User: What is the starting design, and how does it sit on its target?

The target is a HEAT repeat domain-containing protein from Aeromonas, possibly a single domain of it: MMSDWRSESSRAVLREMLKDPDVDPELVVHAASSPYPSLRNGAALSSQASVDVLVELAWDKDPMVRRSVASNPCCPPDKLRGLAKEEMIEIRLAVAGNPNTPCDALLQLAFMDARKPVAKEAQYKLLAKSQAYWDSQDEDELSLDEVTSKLGGQSLRSHLHRAGMDAVIAKIDR

The starting minibinder is: MEEELEEALEILQKIYPSYRAKLKRAAEAGDFKKAKRKIRILELLEKAMKDIEKELEKVRRRR

This is the structural model for those sequences.
């Protein structure tokens, strides 16, 4: 579609267009393949980014682009699971804050992440989840008392209690 | 190099009327926040097209 946006003035206009909710999705696709990380980052943050764009940019060489994918509420849950395992704390923190992050990934971040800011953000998000959210989770996949290696050999109940999150236990136990 | 600049200019020239139409619709809807954003984008488009035209003139003179 377009050349590589060589001039700074050309890149400035595309960066501004990518912030616009009315941006043409074709321009977002084009920006996603740009050699310039600032344009790929704008594509990753755009509300007009398709699932295909976000899937591609989840593998981007630039960690700031991957962080922006992790921040996008349209990012697919399976990509958020992968991004939750990223080395860079800023990416895992973005996943913890993303409303589309699946429950299993959020629990891993809350109780198995080595970095306090990530764990605290995930715990905060879990505390904020409604009764309806908990009711919608697969009961076979959400056990308070099962001891699994996924949770470091402790039950979910043990983790929640130790973190001071008994309100979540009460919602799941209903 | 010349071909790349000509392609870039052509693309921006195609985009410009699209954003003028978006501005008109925002203004007609009374959506001043959207209108303001479109004006900003149109200003940046004008500057970018002028910059590309200047570079094209330089490249053509050196041929």

Expert: The structures are computed rather than measured, as are the binding changes, which come from a model assessing predicted interfaces. The binder lays two helices against the target's N-terminal region. From the first, Ile11, Leu12, Ile15 and Tyr19 meet nonpolar target residues, including Trp5 and Met17. From the second, Ile41, Leu44 and Leu45 cover the area around target Val13, while Arg37 and Lys38 reach the target's acidic Glu16, Asp20 and Asp22.

User: What do the binder mutations Ile11Thr and Lys38Arg do?

Expert: Ile11 touches target Met1 and Met2, and Lys38 forms salt bridges with target Asp20 and Asp22. The pair ranks better and becomes the incumbent. Both new residues keep those partners, and binder Lys34 gains a bridge to Asp22. That may help, though neither mutation can be credited alone.

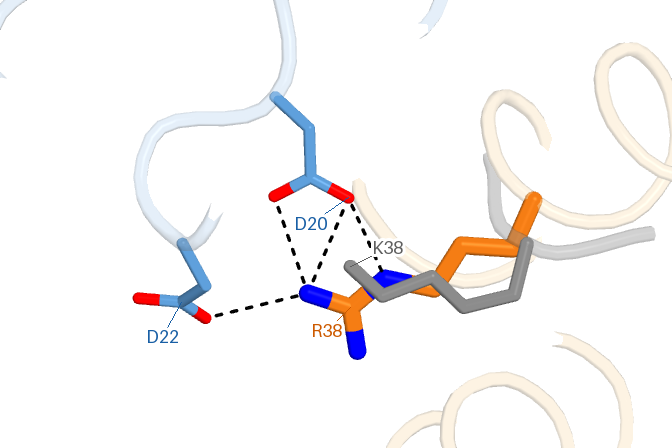
Lys38Arg beside target Asp20 and Asp22, with the old side chain gray, the new one orange and target residues blue. In every panel, a dashed line is a polar contact in that particular model; a bond that most other predictions lack is treated as absent in the text.

User: What about Pro17Ala with Leu45Ala?

Expert: Binder Pro17 has no lasting target contact, while Leu45 rests against target Val13. The change is predicted to be neutral, so the incumbent stays. Ala45 only grazes Val13, but binder Leu12 now reaches it, perhaps compensating.

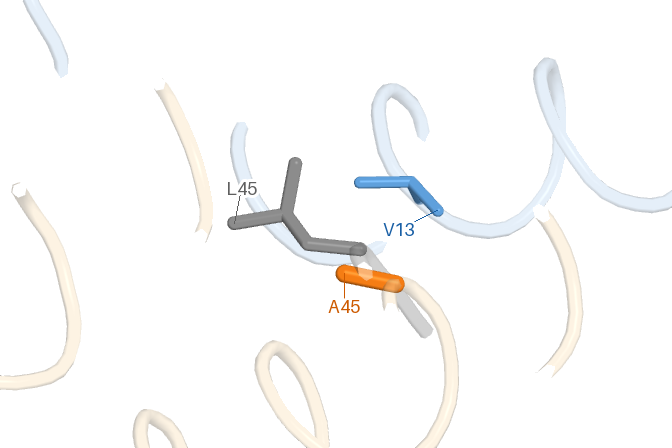
Leu45Ala near target Val13.

User: And Glu4Asp with Leu44Phe?

Expert: Glu4 pairs with target Arg6, and Leu44 lies against target Ala12, Val13 and Glu16. This trial ranks far worse. Both replacements keep their partners, but binder Arg37 loses target Glu16 and Lys19. The bulkier ring may disturb the fit, or the shorter acid may contribute.

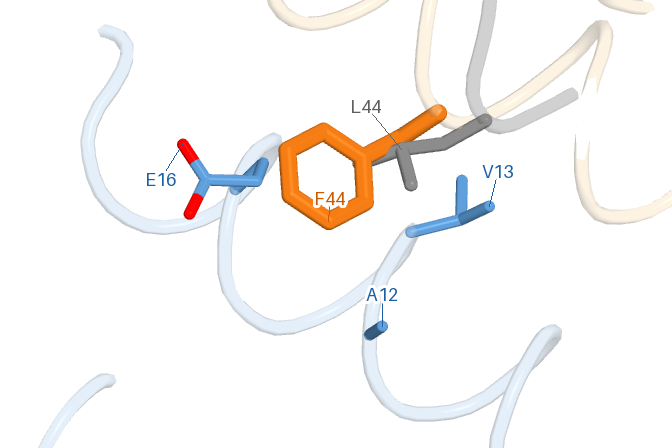
Leu44Phe with target Ala12, Val13 and Glu16.

User: How do Leu12Val and Arg40Glu fare?

Expert: Leu12 touches target Met2, and Arg40 bridges to target Glu16. The pair is computed to be strongly unfavorable, with no reliable placement of the binder. Glu40 would plausibly repel Glu16, and valine has less reach and suits helices less well.

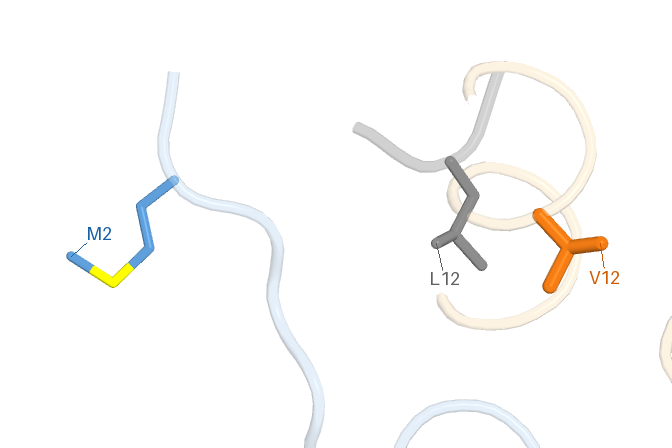
Leu12Val near target Met2.

User: What happens with Leu44Lys and Ile52Met?

Expert: Leu44 covers target Ala12, Val13 and Glu16, whereas Ile52 has no regular partner. The result ranks much worse, and the binding position becomes uncertain. A charge over the nonpolar Ala12 and Val13 is a likely cost.

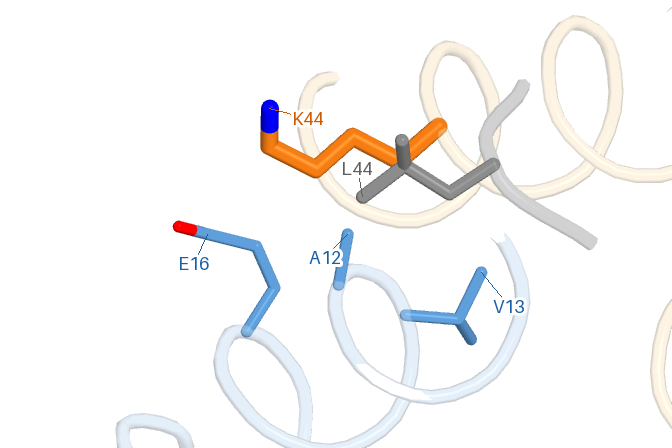
Leu44Lys beside target Ala12, Val13 and Glu16.

User: And Ala8Tyr with Lys47Gln?

Expert: Ala8 touches target Met2, and Lys47 makes no sustained contact. Together they are predicted to be deleterious. Tyr8 hydrogen-bonds to target Ser10, but binder Thr11, Arg37 and Ala48 lose their contacts with target Met2, Glu16 and Ser9, respectively. Accommodating the ring may shift the binder.

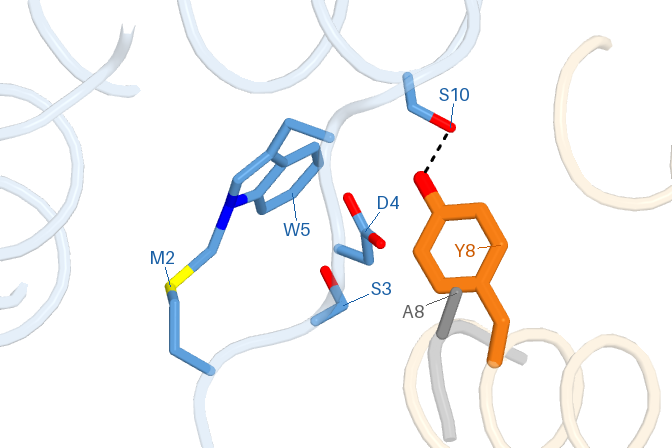
Ala8Tyr among target Met2, Ser3, Asp4, Trp5 and Ser10.

User: What about Arg38Lys with Ile52Thr?

Expert: Arg38 bridges to target Asp20 and Asp22, while Ile52 stays clear of the target. The ranking is about the same, and the incumbent remains. Lys38 keeps both bridges and Thr52 brushes target Ser10. Either positive residue seems to serve at 38.

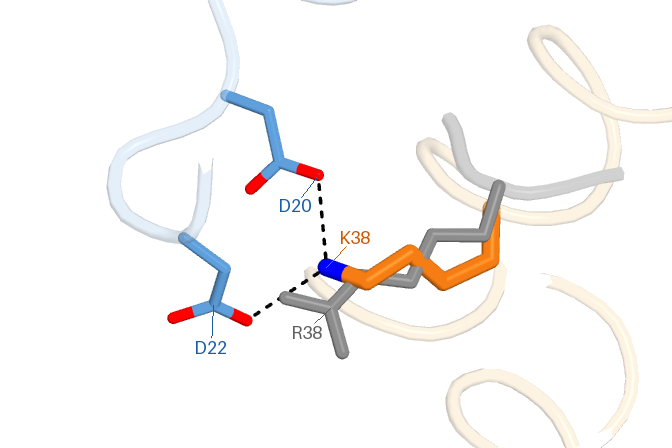
Arg38Lys facing target Asp20 and Asp22.

User: And Lys34Ser with Arg38Lys?

Expert: Lys34 pairs with target Asp22, which Arg38 engages along with Asp20. The computed effect is neutral, leaving the incumbent in place. Ser34 scarcely reaches Asp22, but Lys38 holds both aspartates, suggesting that the bridge from 34 is dispensable.

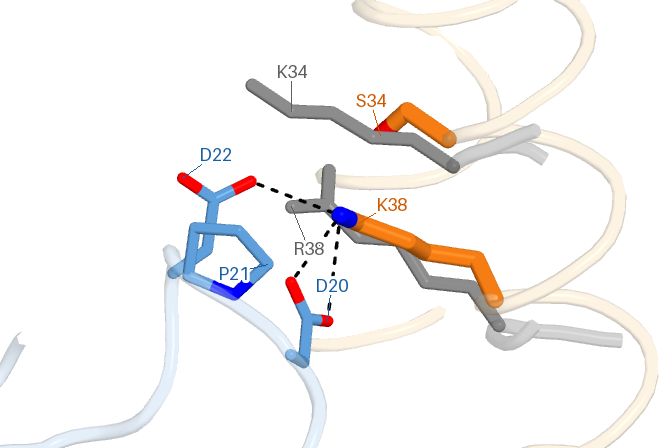
Arg38Lys and Lys34Ser near target Asp20, Pro21 and Asp22.

User: What do Lys22Arg and Arg37Leu do?

Expert: Binder Lys22 only skims target Asp22. Arg37 lies along target Lys19 and Asp20 and bridges to Glu16. The pair is computed to be favorable and becomes the incumbent. Arg22 hydrogen-bonds to the Asp22 backbone, while Leu37 gives up Glu16 but keeps Lys19 and Asp20. The gain may come from that bond, or from removing a positive charge beside Lys19.

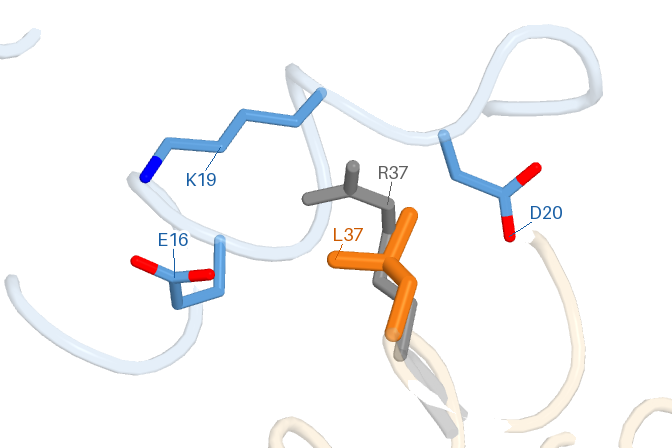
Arg37Leu with target Glu16, Lys19 and Asp20.

User: How about Tyr19Lys with Leu37Arg?

Expert: Binder Tyr19 rests on target Met17, and Leu37 on target Lys19 and Asp20. This ranks far worse, and no dependable binding geometry emerges. Earlier designs accommodate Arg37, so suspicion falls mainly on replacing the ring beside Met17 with a charge.

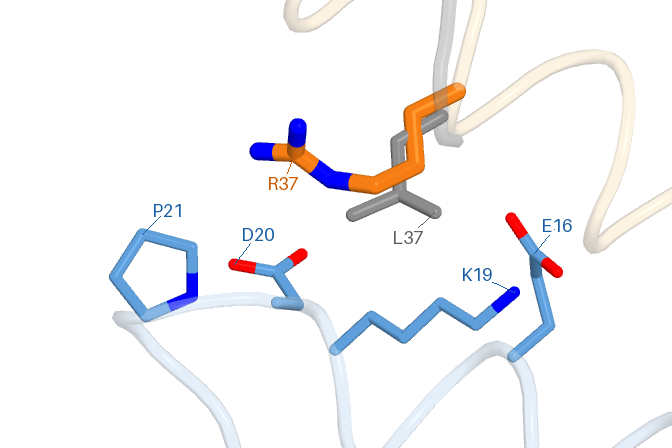
Leu37Arg near target Glu16, Lys19, Asp20 and Pro21.

User: And Tyr19Asp with Arg38Lys?

Expert: Tyr19 contacts target Met17, and Arg38 holds target Asp20 and Asp22. The prediction is strongly deleterious. Asp19 loses Met17, Lys38 bridges only to Asp20, and binder Arg22 loses its backbone hydrogen bond. Since Lys38 is tolerated earlier, the short, charged Asp19 is the likelier cause.

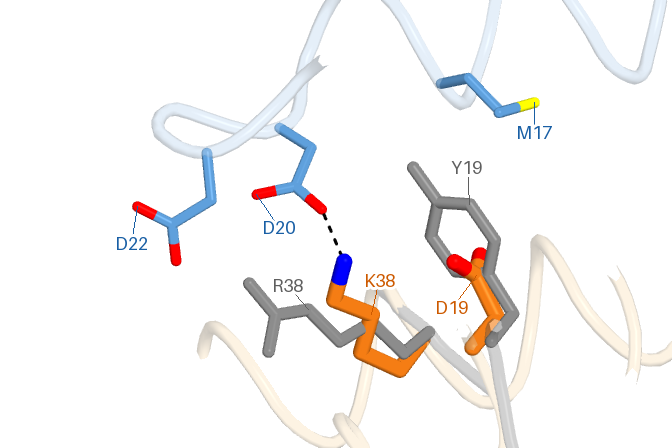
Arg38Lys and Tyr19Asp with target Met17, Asp20 and Asp22.

User: What about Tyr19Leu with Arg22Ile?

Expert: Tyr19 meets target Met17, and Arg22 bonds to the backbone of target Asp22. The pair ranks much worse, with the binder's position unresolved. Isoleucine's side chain cannot make that bond, and leucine may be a poor substitute for the ring.

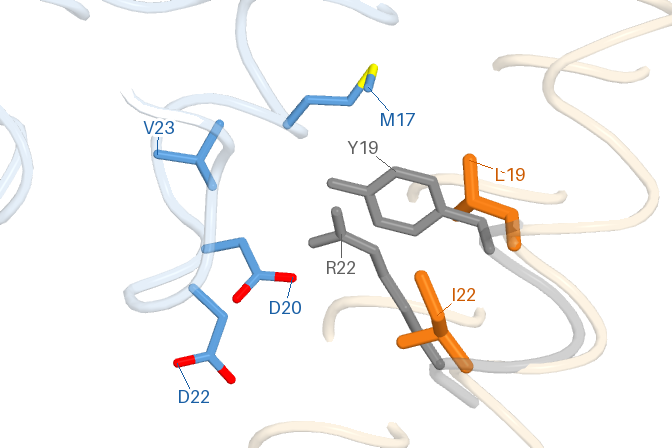
Arg22Ile and Tyr19Leu near target Met17, Asp20, Asp22 and Val23.

User: How do Ala8Thr and Arg38Glu compare?

Expert: Ala8 has no persistent contact in this incumbent, while Arg38 pairs with target Asp20 and Asp22. They are computed to be highly unfavorable. Thr8 grazes target Ser3 and Ser10, and Glu38 puts a negative charge near Asp20. Repulsion probably outweighs the bridge binder Lys34 gains to Asp20.

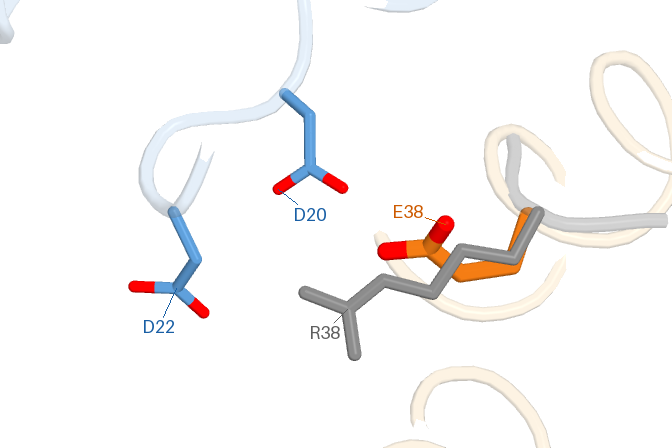
Arg38Glu facing target Asp20 and Asp22.

User: And Leu37Val with Ile41Tyr?

Expert: Leu37 touches target Lys19 and Asp20, and Ile41 sits against target Glu16 and Met17. The variant ranks far worse and cannot be placed with confidence. Tyrosine may be too large for this central position, and valine may fall short at 37.

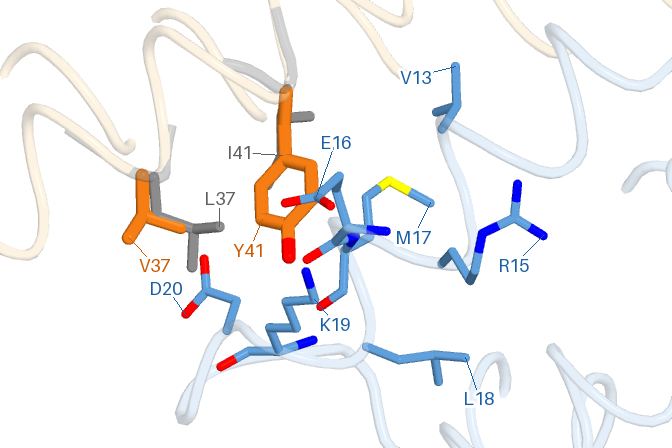
Ile41Tyr and Leu37Val laid onto the earlier design's pose, with target Val13 and Arg15 through Asp20.

User: What do Tyr19Asp and Leu44His do?

Expert: Tyr19 lies on target Met17, and Leu44 on target Ala12, Val13 and Glu16. A strongly deleterious effect is predicted. His44 keeps those neighbors, but Asp19 loses Met17, and binder Arg22 and Arg38 let go of target Asp22. This resembles the other Asp19 trial, so histidine's share is unclear.

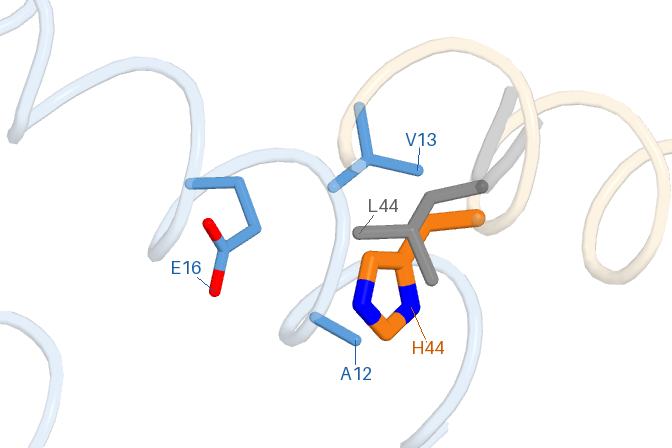
Leu44His against target Ala12, Val13 and Glu16.

User: And Tyr19Phe with Leu44Asn?

Expert: The old contacts are again target Met17 for Tyr19, and target Ala12, Val13 and Glu16 for Leu44. This too ranks far worse. Phe19 keeps Met17, but Asn44 retains only Val13. Binder Leu12 loses target Trp5, and Arg22 loses its backbone bond. Poorer coverage at 44 is a plausible cause, though tyrosine's hydroxyl may also matter.

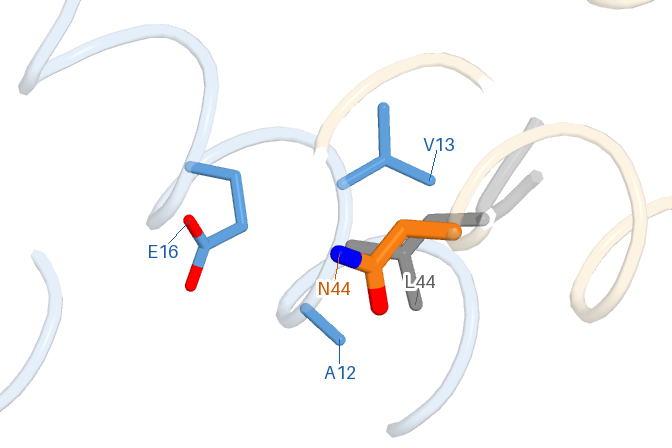
Leu44Asn beside target Ala12, Val13 and Glu16.

User: What about Arg38Gln with Leu45Tyr?

Expert: Arg38 bridges to target Asp20 and Asp22, and Leu45 touches target Val13. The outcome is computed to be very unfavorable. Gln38 offers only a hydrogen bond to Asp20, and Tyr45 hardly meets Val13. The lost charge probably matters, and tyrosine's bulk may add to the cost.

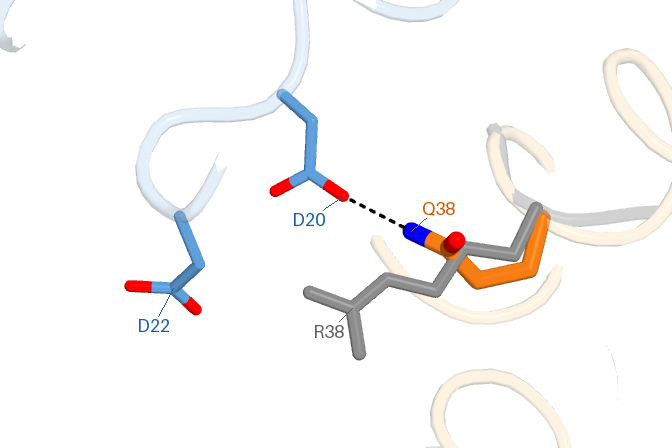
Arg38Gln near target Asp20 and Asp22.

User: And Glu7Arg with Ile15Phe?

Expert: Glu7 has no consistent partner, and Ile15 only brushes target Trp5 and Met17. The pair ranks better and becomes the incumbent. Phe15 nestles against target Trp5, Met17 and Leu27, apparently filling a hydrophobic patch more fully. Arg7 skims target Ser3 and Asp4, while binder Ala8 and Thr11 gain contact with Asp4, Thr11 through a hydrogen bond. Either mutation, or both, could be responsible.

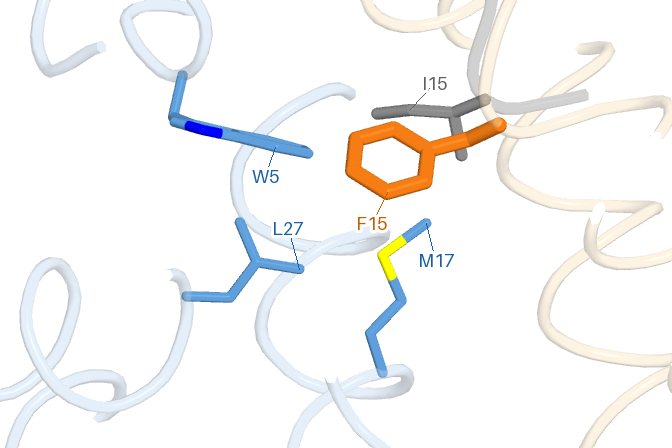
Ile15Phe with target Trp5, Met17 and Leu27.

User: Which design is best overall?

Expert: That incumbent, carrying Glu7Arg, Ile11Thr, Ile15Phe, Lys22Arg, Arg37Leu and Lys38Arg. It ranks far better than the start, and its interface is predicted with confidence: MEEELERALETLQKFYPSYRARLKRAAEAGDFKKAKLRIRILELLEKAMKDIEKELEKVRRRR

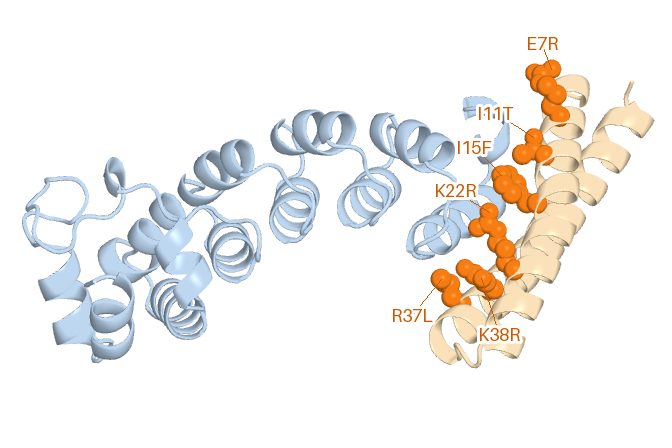
The final complex, with the target pale blue, the binder pale orange and side chains that differ from the start as orange spheres.

User: So what does this target want from a binder?

Expert: The predictions favor a hydrophobic center with positive charge at its edge, although paired mutations make each position's role an inference. On the binder's first helix, they favor Leu12 and the aromatic Phe15 and Tyr19 over target Trp5, Met17 and Leu27. On the second, they favor the aliphatic Ile41 and Leu44 against the target helix from Ala12 to Met17.

Binder position 38 appears to need arginine or lysine for target Asp20 and Asp22, supported by Arg22 at the Asp22 backbone and Leu37 against target Lys19. Binder Glu4 and Thr11 supply polar contacts to target Arg6 and Asp4, while positions 34 and 52 seem tolerant.

The predictions argue against acids at binder positions 38 and 40, charge at 19, polar or aromatic replacements for Leu44, and tyrosine at 8, 41 or 45.